Engineer: The target is Protein GrpE from Aminomonas paucivorans: MKGQNPETSGQHPAPEQEPVKGHSRGHGKAELEGRLRELEEAHDKLKQDYEDLLQEASRNKADFVNYRNRVERDRSRDRKLAAEGAVELLLPVLDNLGRTLQALEGADASLLKGISMVERQFVGALESLGLARIDAAGAFDPNLHEAVGVEPTSDPDRDGTIVQELQGGYLLGGKVIRPARVRVARHEGGA

The starting minibinder is: SEIEEIEEELRKQTKELEELVDELEESSEEGDEEKYEKAIIKIIKNIATISILAAALIIVLKRQQ

Structure prediction before any mutation:
């Protein structure tokens, strides 16, 4: 009843390892301890190499993210500049369509309707680029409007309000590309 | 480039439109009906040209997005 030899599964010496024929006393023990130390050193180096690789991969990922973000910002800026250029070229067209409609006031109704329809289509196309008209009603706002005239009023409640829009103003993507030029009421004249 | 060529032609047509509108306003004030009607016809043709150029420019700009 001597089951003293436990099965050591997974113990596979390297093929063709030569057995030690001499003595396996303290000399063989010292050799095994030398091999253990060598293995520990190799494991420590591998661990360090792994950590170095992880740091390099992290740095490379950060570099890629930074590059991608810069490329996207540059493309976004270039698209905005091109759209601004196109809109700036086309604002005089909107102005002159308005002048045409005023000069044709009282002309044939079908002609006025035709030109008005072209104006609306043109505005729609510019809005697809991010154009928005500045509201020129109510209180004067120096961030949106440019006062180019003053009209006296005797009503103090009208002071600082817009009386007339002289030239339309526009935003592009939330940025004022042209302020609305307006005439503003001033109560001073009514005192 | 294609955008620059369209933009250059738009500038020319827009300047012409401004001149035609000036003529329309002047002929209306003078009561010169013949000049007035000729200005209208020229404005309509110019607007059609501008609309084509503007549509082309917007299409090209949107393709770059």
């Amino acid at each position: 009843m001597k089951g003293q030899n436990p099965e050591t599964s997974g113990q596979h010496p390297a093929p063709e390892q030569e057995p030690v024929k001499g003595h396996s006393r303290g000399h063989g023990k010292a050799e095994l301890e030398g091999r253990l130390r060598e293995l520990e050193e190799a494991h420590d180096k591998l661990k360090q190499d792994y950590e170095d690789l992880l740091q390099e991969a992290s740095r490379n990922k950060a570099d890629f993210v930074n590059y991608r973000n810069r490329v996207e910002r540059d493309r976004s800026r270039d698209r905005k500049l091109a759209a601004e250029g196109a809109v700036e070229l086309l604002l005089p067209v909107l102005d002159n369509l308005g002048r045409t409609l005023q000069a044709l006031e009282g002309a044939d109704a079908s002609l006025l309707k035709g030109i008005s329809m072209v104006e609306r289509q043109f505005v729609g196309a510019l809005e697809s680029l991010g154009l928005a008209r500045i509201d020129a009603a109510g209180a004067f706002d120096p961030n949106l409007h440019e006062a180019v005239g003053v009209e006296p009023t005797s009503d103090p409640d009208r002071d600082g309000t817009i009386v007339q829009e002289l030239q339309g103003g526009y935003l592009l993507g939330g940025k004022v590309i042209r302020p609305a030029r307006v005439r503003v009421a001033r109560h001073e004249g009514g005192a | 480039s294609e955008i620059e060529e369209i933009e250059e032609e738009l500038r020319k047509q827009t300047k012409e439109l401004e001149e035609l509108v000036d003529e329309l306003e002047e002929s209306s004030e003078e009561g010169d009906e013949e000049k007035y009607e000729k200005a209208i016809i020229k404005i309509i043709k110019n607007i059609a040209t501008i609309s084509i150029l503007a549509a082309a420019l917007i299409i090209v700009l949107k393709r770059q997005q």

Analyst: Every structure and outcome here is a computed prediction, and none is a measurement.

Engineer: The first trial is Leu61Val, in the binder's second helix, where leucine rests against the target's Ala82. What happens?

Analyst: Predicted affinity rises sharply, and this becomes the baseline. Valine touches both Ala82 and Ala83 on the target, so a shorter side chain probably lets the helix settle against these small residues. Elsewhere, binder Tyr36 gains a hydrogen bond to the backbone of target Ala103, and binder Lys62 packs against target Ser128.

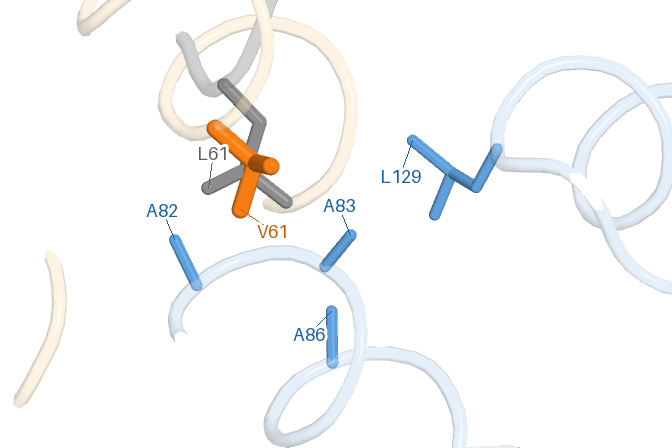
Leu61Val near target Ala82, Ala83, Ala86 and Leu129, with the old side chain gray, the new one orange and target residues blue. These views use one predicted model apiece and draw its polar contacts as dashes; the description keeps to bonds found in a majority of the models.

Engineer: With Val61 in place, what about Glu7Met? That first-helix glutamate lies against target Leu89.

Analyst: The modelled interaction gets much weaker. Methionine keeps the Leu89 contact and also reaches target Gly85, so the contacts don't explain the loss.

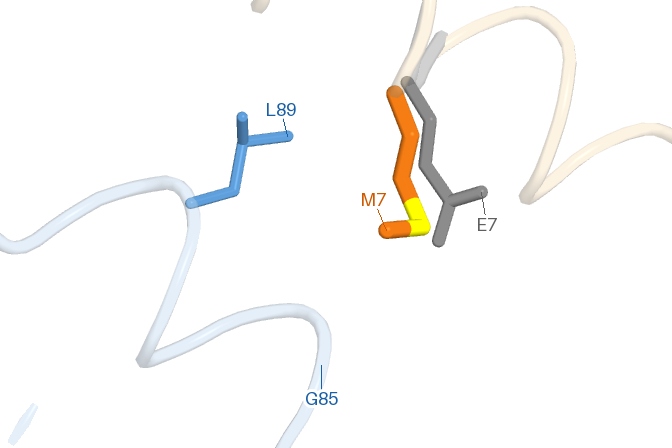
Glu7Met beside target Gly85 and Leu89, with the old binder overlaid on the new pose.

Engineer: And Arg63Asn, late in the second helix, where arginine makes no lasting contact with the target?

Analyst: It is computed to be strongly unfavorable. Asparagine makes no lasting contact either, though binder Leu17 picks up target Val93. The cause may lie within the binder, since asparagine supports a helix less well than arginine.

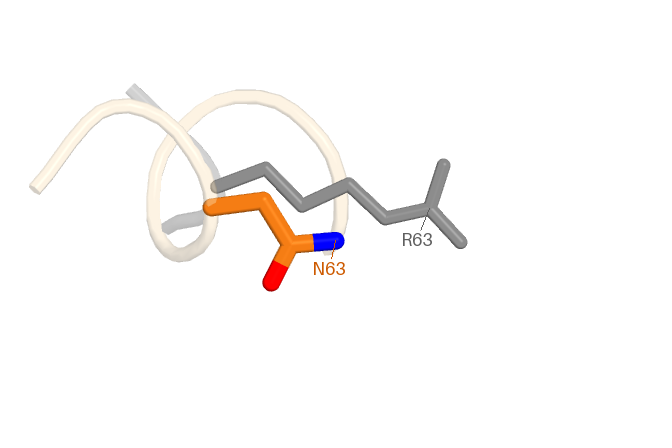
Arg63Asn, with no target residue close enough to be drawn.

Engineer: Next door is Gln64Met. The glutamine only grazes target Ala82.

Analyst: Predicted affinity is essentially unchanged, so the baseline stays. Methionine lies against target Arg79 and Ala82, but extra contact at this edge of the interface apparently adds little.

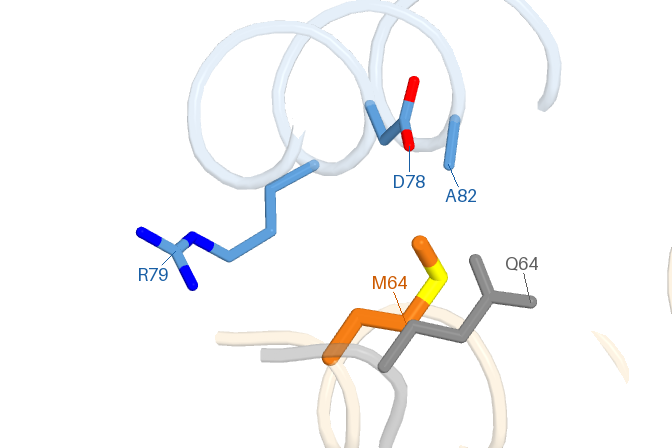
Gln64Met near target Asp78, Arg79 and Ala82.

Engineer: How about Ile50His/Ala54Trp/Gln65Glu? On the target, our Ile50 touches Val93 and Phe122, Ala54 touches Leu90 and Phe122, and the terminal Gln65 touches Arg79.

Analyst: By the model, this design is far less likely to bind, and it has no reliable placement. A polar histidine and a bulky tryptophan may fit poorly on this nonpolar patch, but the edits can't be judged separately.

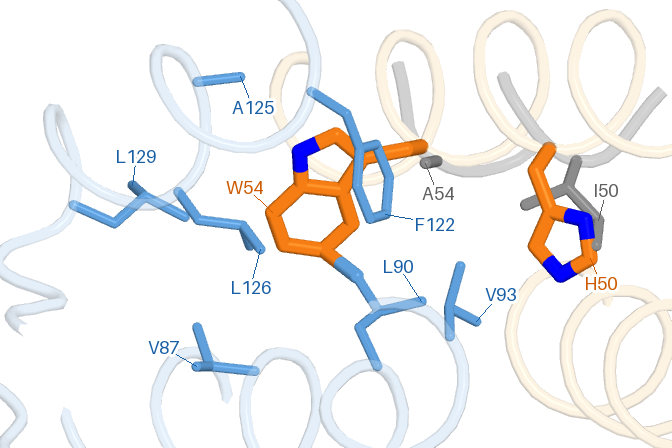
Ala54Trp and Ile50His amid target Leu90, Val93, Phe122 and Leu129.

Engineer: What does Glu7Lys/Leu17Val/Leu57Glu do? The original residues meet target Leu89, Asn96 and Ala86, respectively.

Analyst: It is predicted to destabilize the complex greatly, leaving the binding geometry uncertain. Burying a glutamate against Ala86 could be costly, although the charge reversal at 7 or the shorter side chain at 17 may also matter.

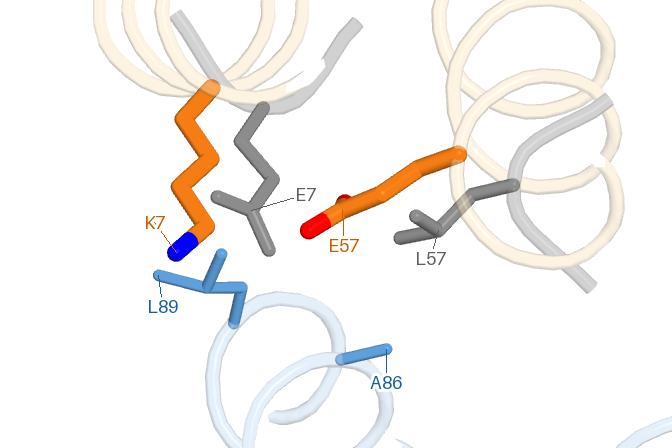
Leu57Glu and Glu7Lys with target Ala86 and Leu89.

Engineer: Take Ile40Leu, in the second helix. The isoleucine sits against target Leu104 and Leu111.

Analyst: Predicted affinity falls. Leucine keeps both partners, and binder Leu17 gains target Val93, but binder Leu24 loses target Leu104 and binder Ile44 loses target Leu111. Moving the side chain's branch point seems to disturb the surrounding nonpolar cluster.

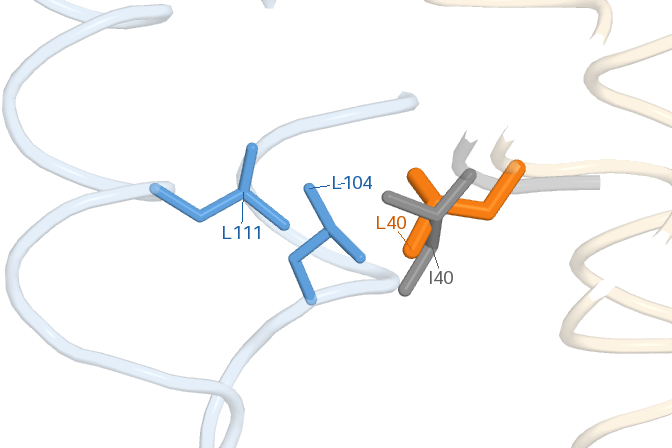
Ile40Leu beside target Leu104 and Leu111.

Engineer: And Tyr36Leu? That tyrosine hydrogen-bonds to the backbone of target Ala103.

Analyst: The modelled interaction stays about as strong, and we keep Tyr36. Leucine finds no steady partner, while binder Leu17 gains target Val93 and binder Ile44 loses target Leu111. The hydrogen bond appears dispensable.

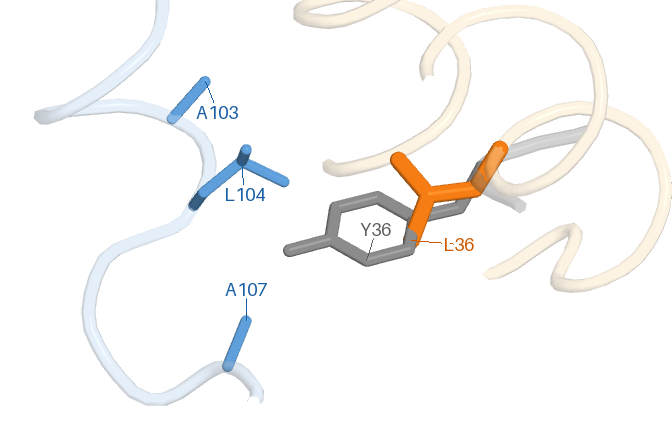
Tyr36Leu near target Ala103, Leu104 and Ala107.

Engineer: What about Leu57Gln, where the second-helix leucine covers target Ala86?

Analyst: Predicted affinity falls steeply, and no dependable pose emerges. Glutamine is close to leucine in size, but its amide needs hydrogen-bond partners that an alanine side chain can't supply. This position probably needs a nonpolar residue, which also fits the trial containing Leu57Glu.

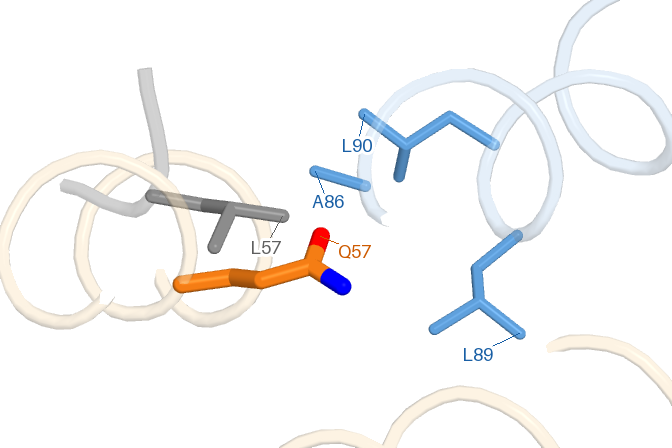
Leu57Gln among target Ala86, Leu89 and Leu90.

Engineer: Consider Val21Ile/Ile44Phe/Ile47Met. Our Val21 touches target Arg99, Ile44 touches target Leu111, and Ile47 touches target Leu97 and Val118.

Analyst: The combination is computed to be highly unfavorable, with the binder's position left unresolved. All the replacements are nonpolar, so added bulk or altered shape may be responsible, though no single edit can be blamed.

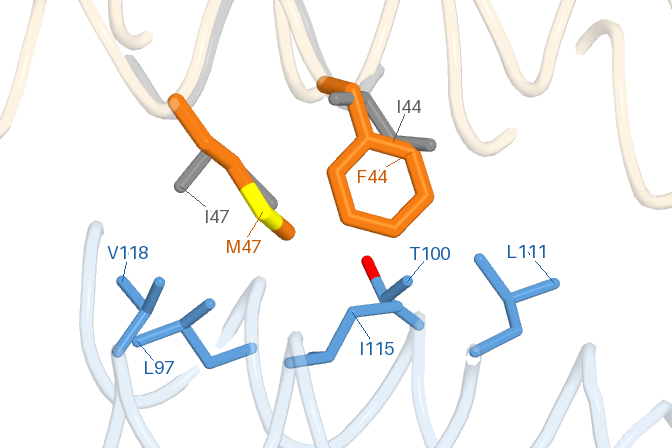
Ile47Met and Ile44Phe near target Leu97, Leu111, Ile115 and Val118.

Engineer: Then Val21His/Ile47Leu/Lys62Gln? Positions 21 and 47 start with those same partners, while our Lys62 hydrogen-bonds to target Ser128 and lies along it and Leu129.

Analyst: The modelled interaction gets far weaker, with no trustworthy pose. Histidine might crowd target Arg99, or glutamine might fall short of Ser128, but this trial can't distinguish the edits' effects.

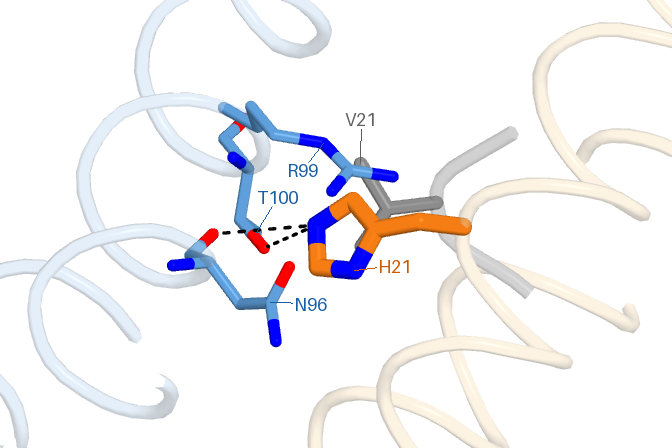
Val21His beside target Asn96, Arg99 and Thr100.

Engineer: How does Val21Trp/Ile50Lys/Ala54Ile fare? Our Val21 meets target Arg99, while Ile50 and Ala54 share target Phe122 and touch Val93 and Leu90, respectively.

Analyst: It is much less likely to bind, by the model, and can't be placed with confidence. As with Ile50His/Ala54Trp, it brings polarity to 50 and bulk to 54, which plausibly spoils a close nonpolar fit. The tryptophan at 21 could contribute too.

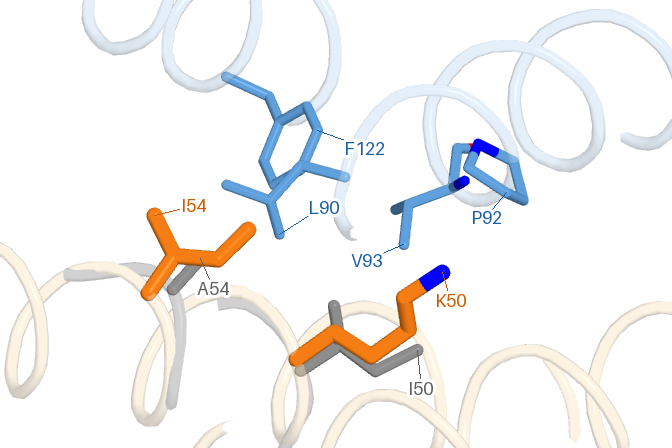
Ala54Ile and Ile50Lys near target Leu90, Val93 and Phe122, with the variant overlaid on the baseline pose.

Engineer: What about Ile58Leu? This second-helix isoleucine contacts target Ala125 and Leu129.

Analyst: It is predicted to destabilize the complex severely. Leucine keeps Leu129 but loses Ala125. Binder Lys62 also loses its hydrogen bond and packing with target Ser128, and binder Tyr36 loses its bond to target Ala103. Isoleucine's branching near the backbone may help seat the whole helix.

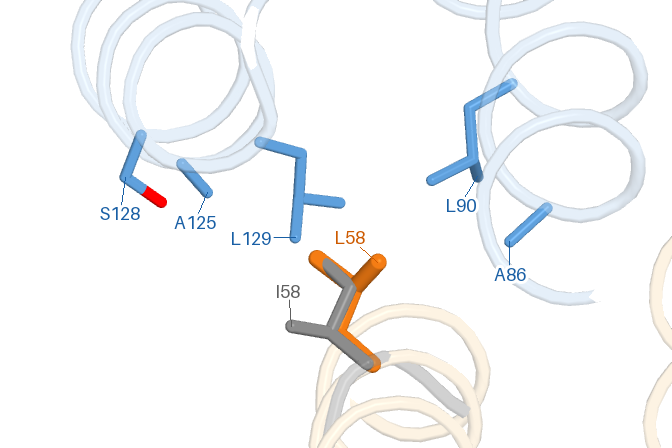
Ile58Leu near target Ala125, Ser128 and Leu129.

Engineer: And Glu18Ala/Val21Leu/Leu57Tyr? Our Glu18 just brushes target Asn96 and Arg99, Val21 rests on Arg99, and Leu57 covers target Ala86.

Analyst: Predicted affinity falls a long way, and the pose is undetermined. Tyrosine may be too large or polar for position 57. Every replacement at 21 has also been larger than valine, but always in company, so crowding there is only a suspicion.

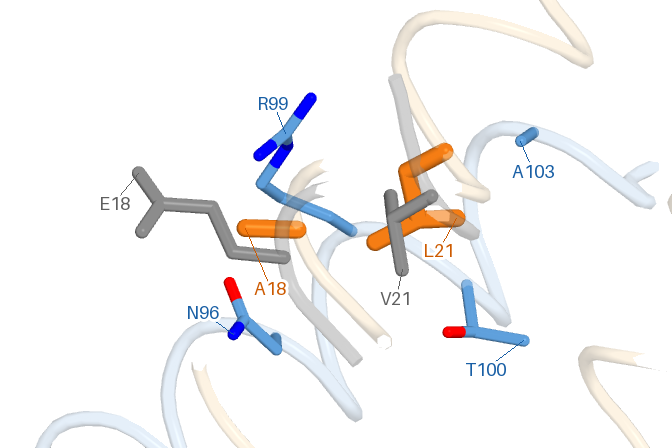
Val21Leu and Glu18Ala near target Asn96, Arg99, Thr100 and Ala103.

Engineer: What does Glu7Ile do, where the glutamate meets target Leu89?

Analyst: It is computed to be very unfavorable and yields no convincing pose. As with methionine, a nonpolar residue doesn't help despite the neighboring leucine. Glutamate may instead support the start of the binder's helix or provide useful charge.

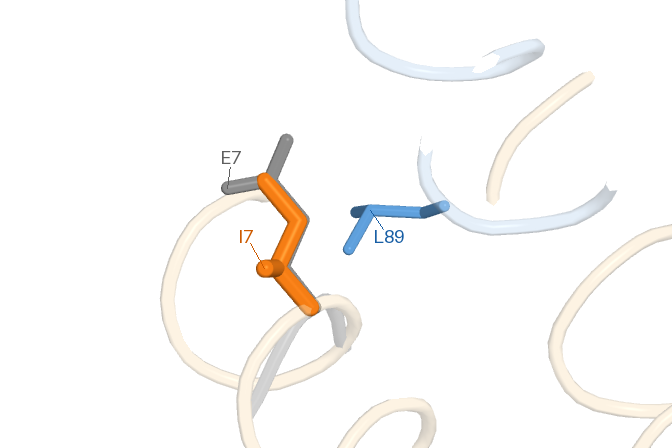
Glu7Ile beside target Leu89, with the variant overlaid on the baseline pose.

Engineer: How about Thr14Ile/Ile47Leu/Gln64Met? Our first-helix Thr14 touches target Pro92 and Val93, Ile47 touches target Leu97 and Val118, and Gln64 skims target Ala82.

Analyst: The modelled interaction gets stronger, and all three edits enter the baseline. On the target, Ile14 now meets Leu89 and Val93, Leu47 keeps only Leu97, and Met64 spans Asp78, Arg79 and Ala82. Binder Leu10, Leu17 and Val21 gain target Leu89, Val93 and Asn96, respectively, while binder Ile44 loses target Leu111.

Replacing threonine's hydroxyl with hydrocarbon plausibly suits that nonpolar surface. Gln64Met made little difference alone, but neither other edit is isolated, so the credit belongs to the set.

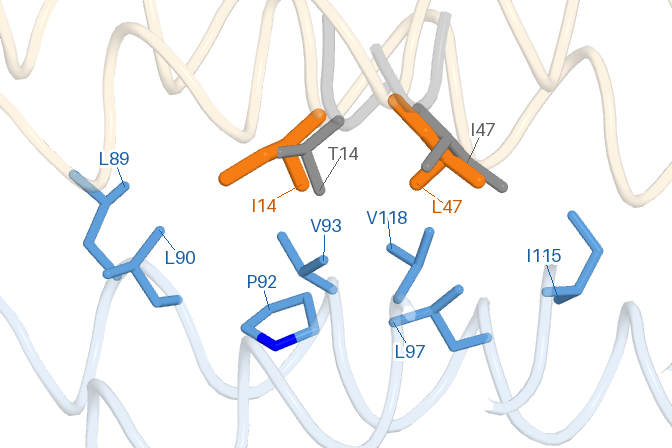
Thr14Ile and Ile47Leu near target Leu89, Pro92, Val93, Leu97 and Val118.

Engineer: On that baseline, what about Glu18Thr? The glutamate has only glancing contact with target Asn96 and Arg99.

Analyst: Predicted affinity holds roughly level, so Glu18 stays. Threonine hydrogen-bonds to Asn96, but at this edge the bond may merely replace one with water.

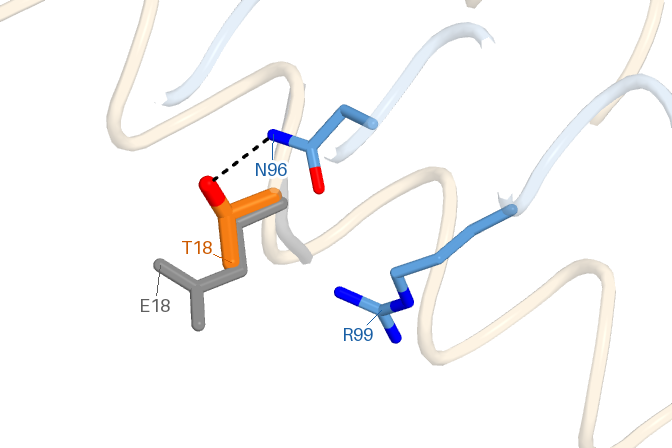
Glu18Thr beside target Asn96 and Arg99.

Engineer: Which design is best overall?

Analyst: Thr14Ile/Ile47Leu/Leu61Val/Gln64Met, which has a confidently modelled interface and is predicted to be far more likely to bind than the start. Its sequence is: SEIEEIEEELRKQIKELEELVDELEESSEEGDEEKYEKAIIKIIKNLATISILAAALIIVVKRMQ

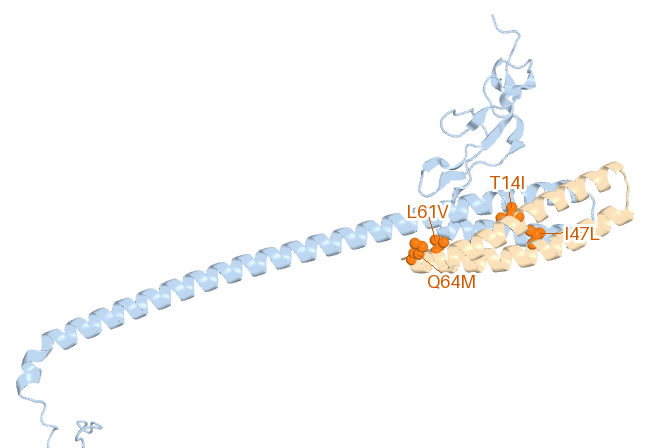
The final complex, with the target pale blue, the binder pale orange and side chains that differ from the start as orange spheres.

Engineer: What does this target want from a binder?

Analyst: The predictions favor closely fitted aliphatic side chains along its helical surface. In the binder's first helix, Leu10, Ile14 and Leu17 cover target Leu89, Leu90 and Val93. In the second, Leu47, Ile50 and a small Ala54 meet target Leu97, Val93, Leu90 and Phe122. The clearest single-edit evidence favors a compact Val61 against target Ala82 and Ala83, a nonpolar Leu57 over target Ala86, and isoleucine over leucine at binder positions 40 and 58.

Polar contacts line the edges: binder Asp22 and Glu25 form salt bridges with target Arg99, and binder Lys62 hydrogen-bonds to target Ser128, though none is tested alone. The predictions also favor keeping the binder's Glu7 and Arg63, for reasons their contacts don't reveal.

They argue against polarity at binder position 57 and, more tentatively, against polarity at 50 or extra bulk at 21 and 54. An added peripheral contact or hydrogen bond, as at 64 or 18, brings little predicted gain by itself.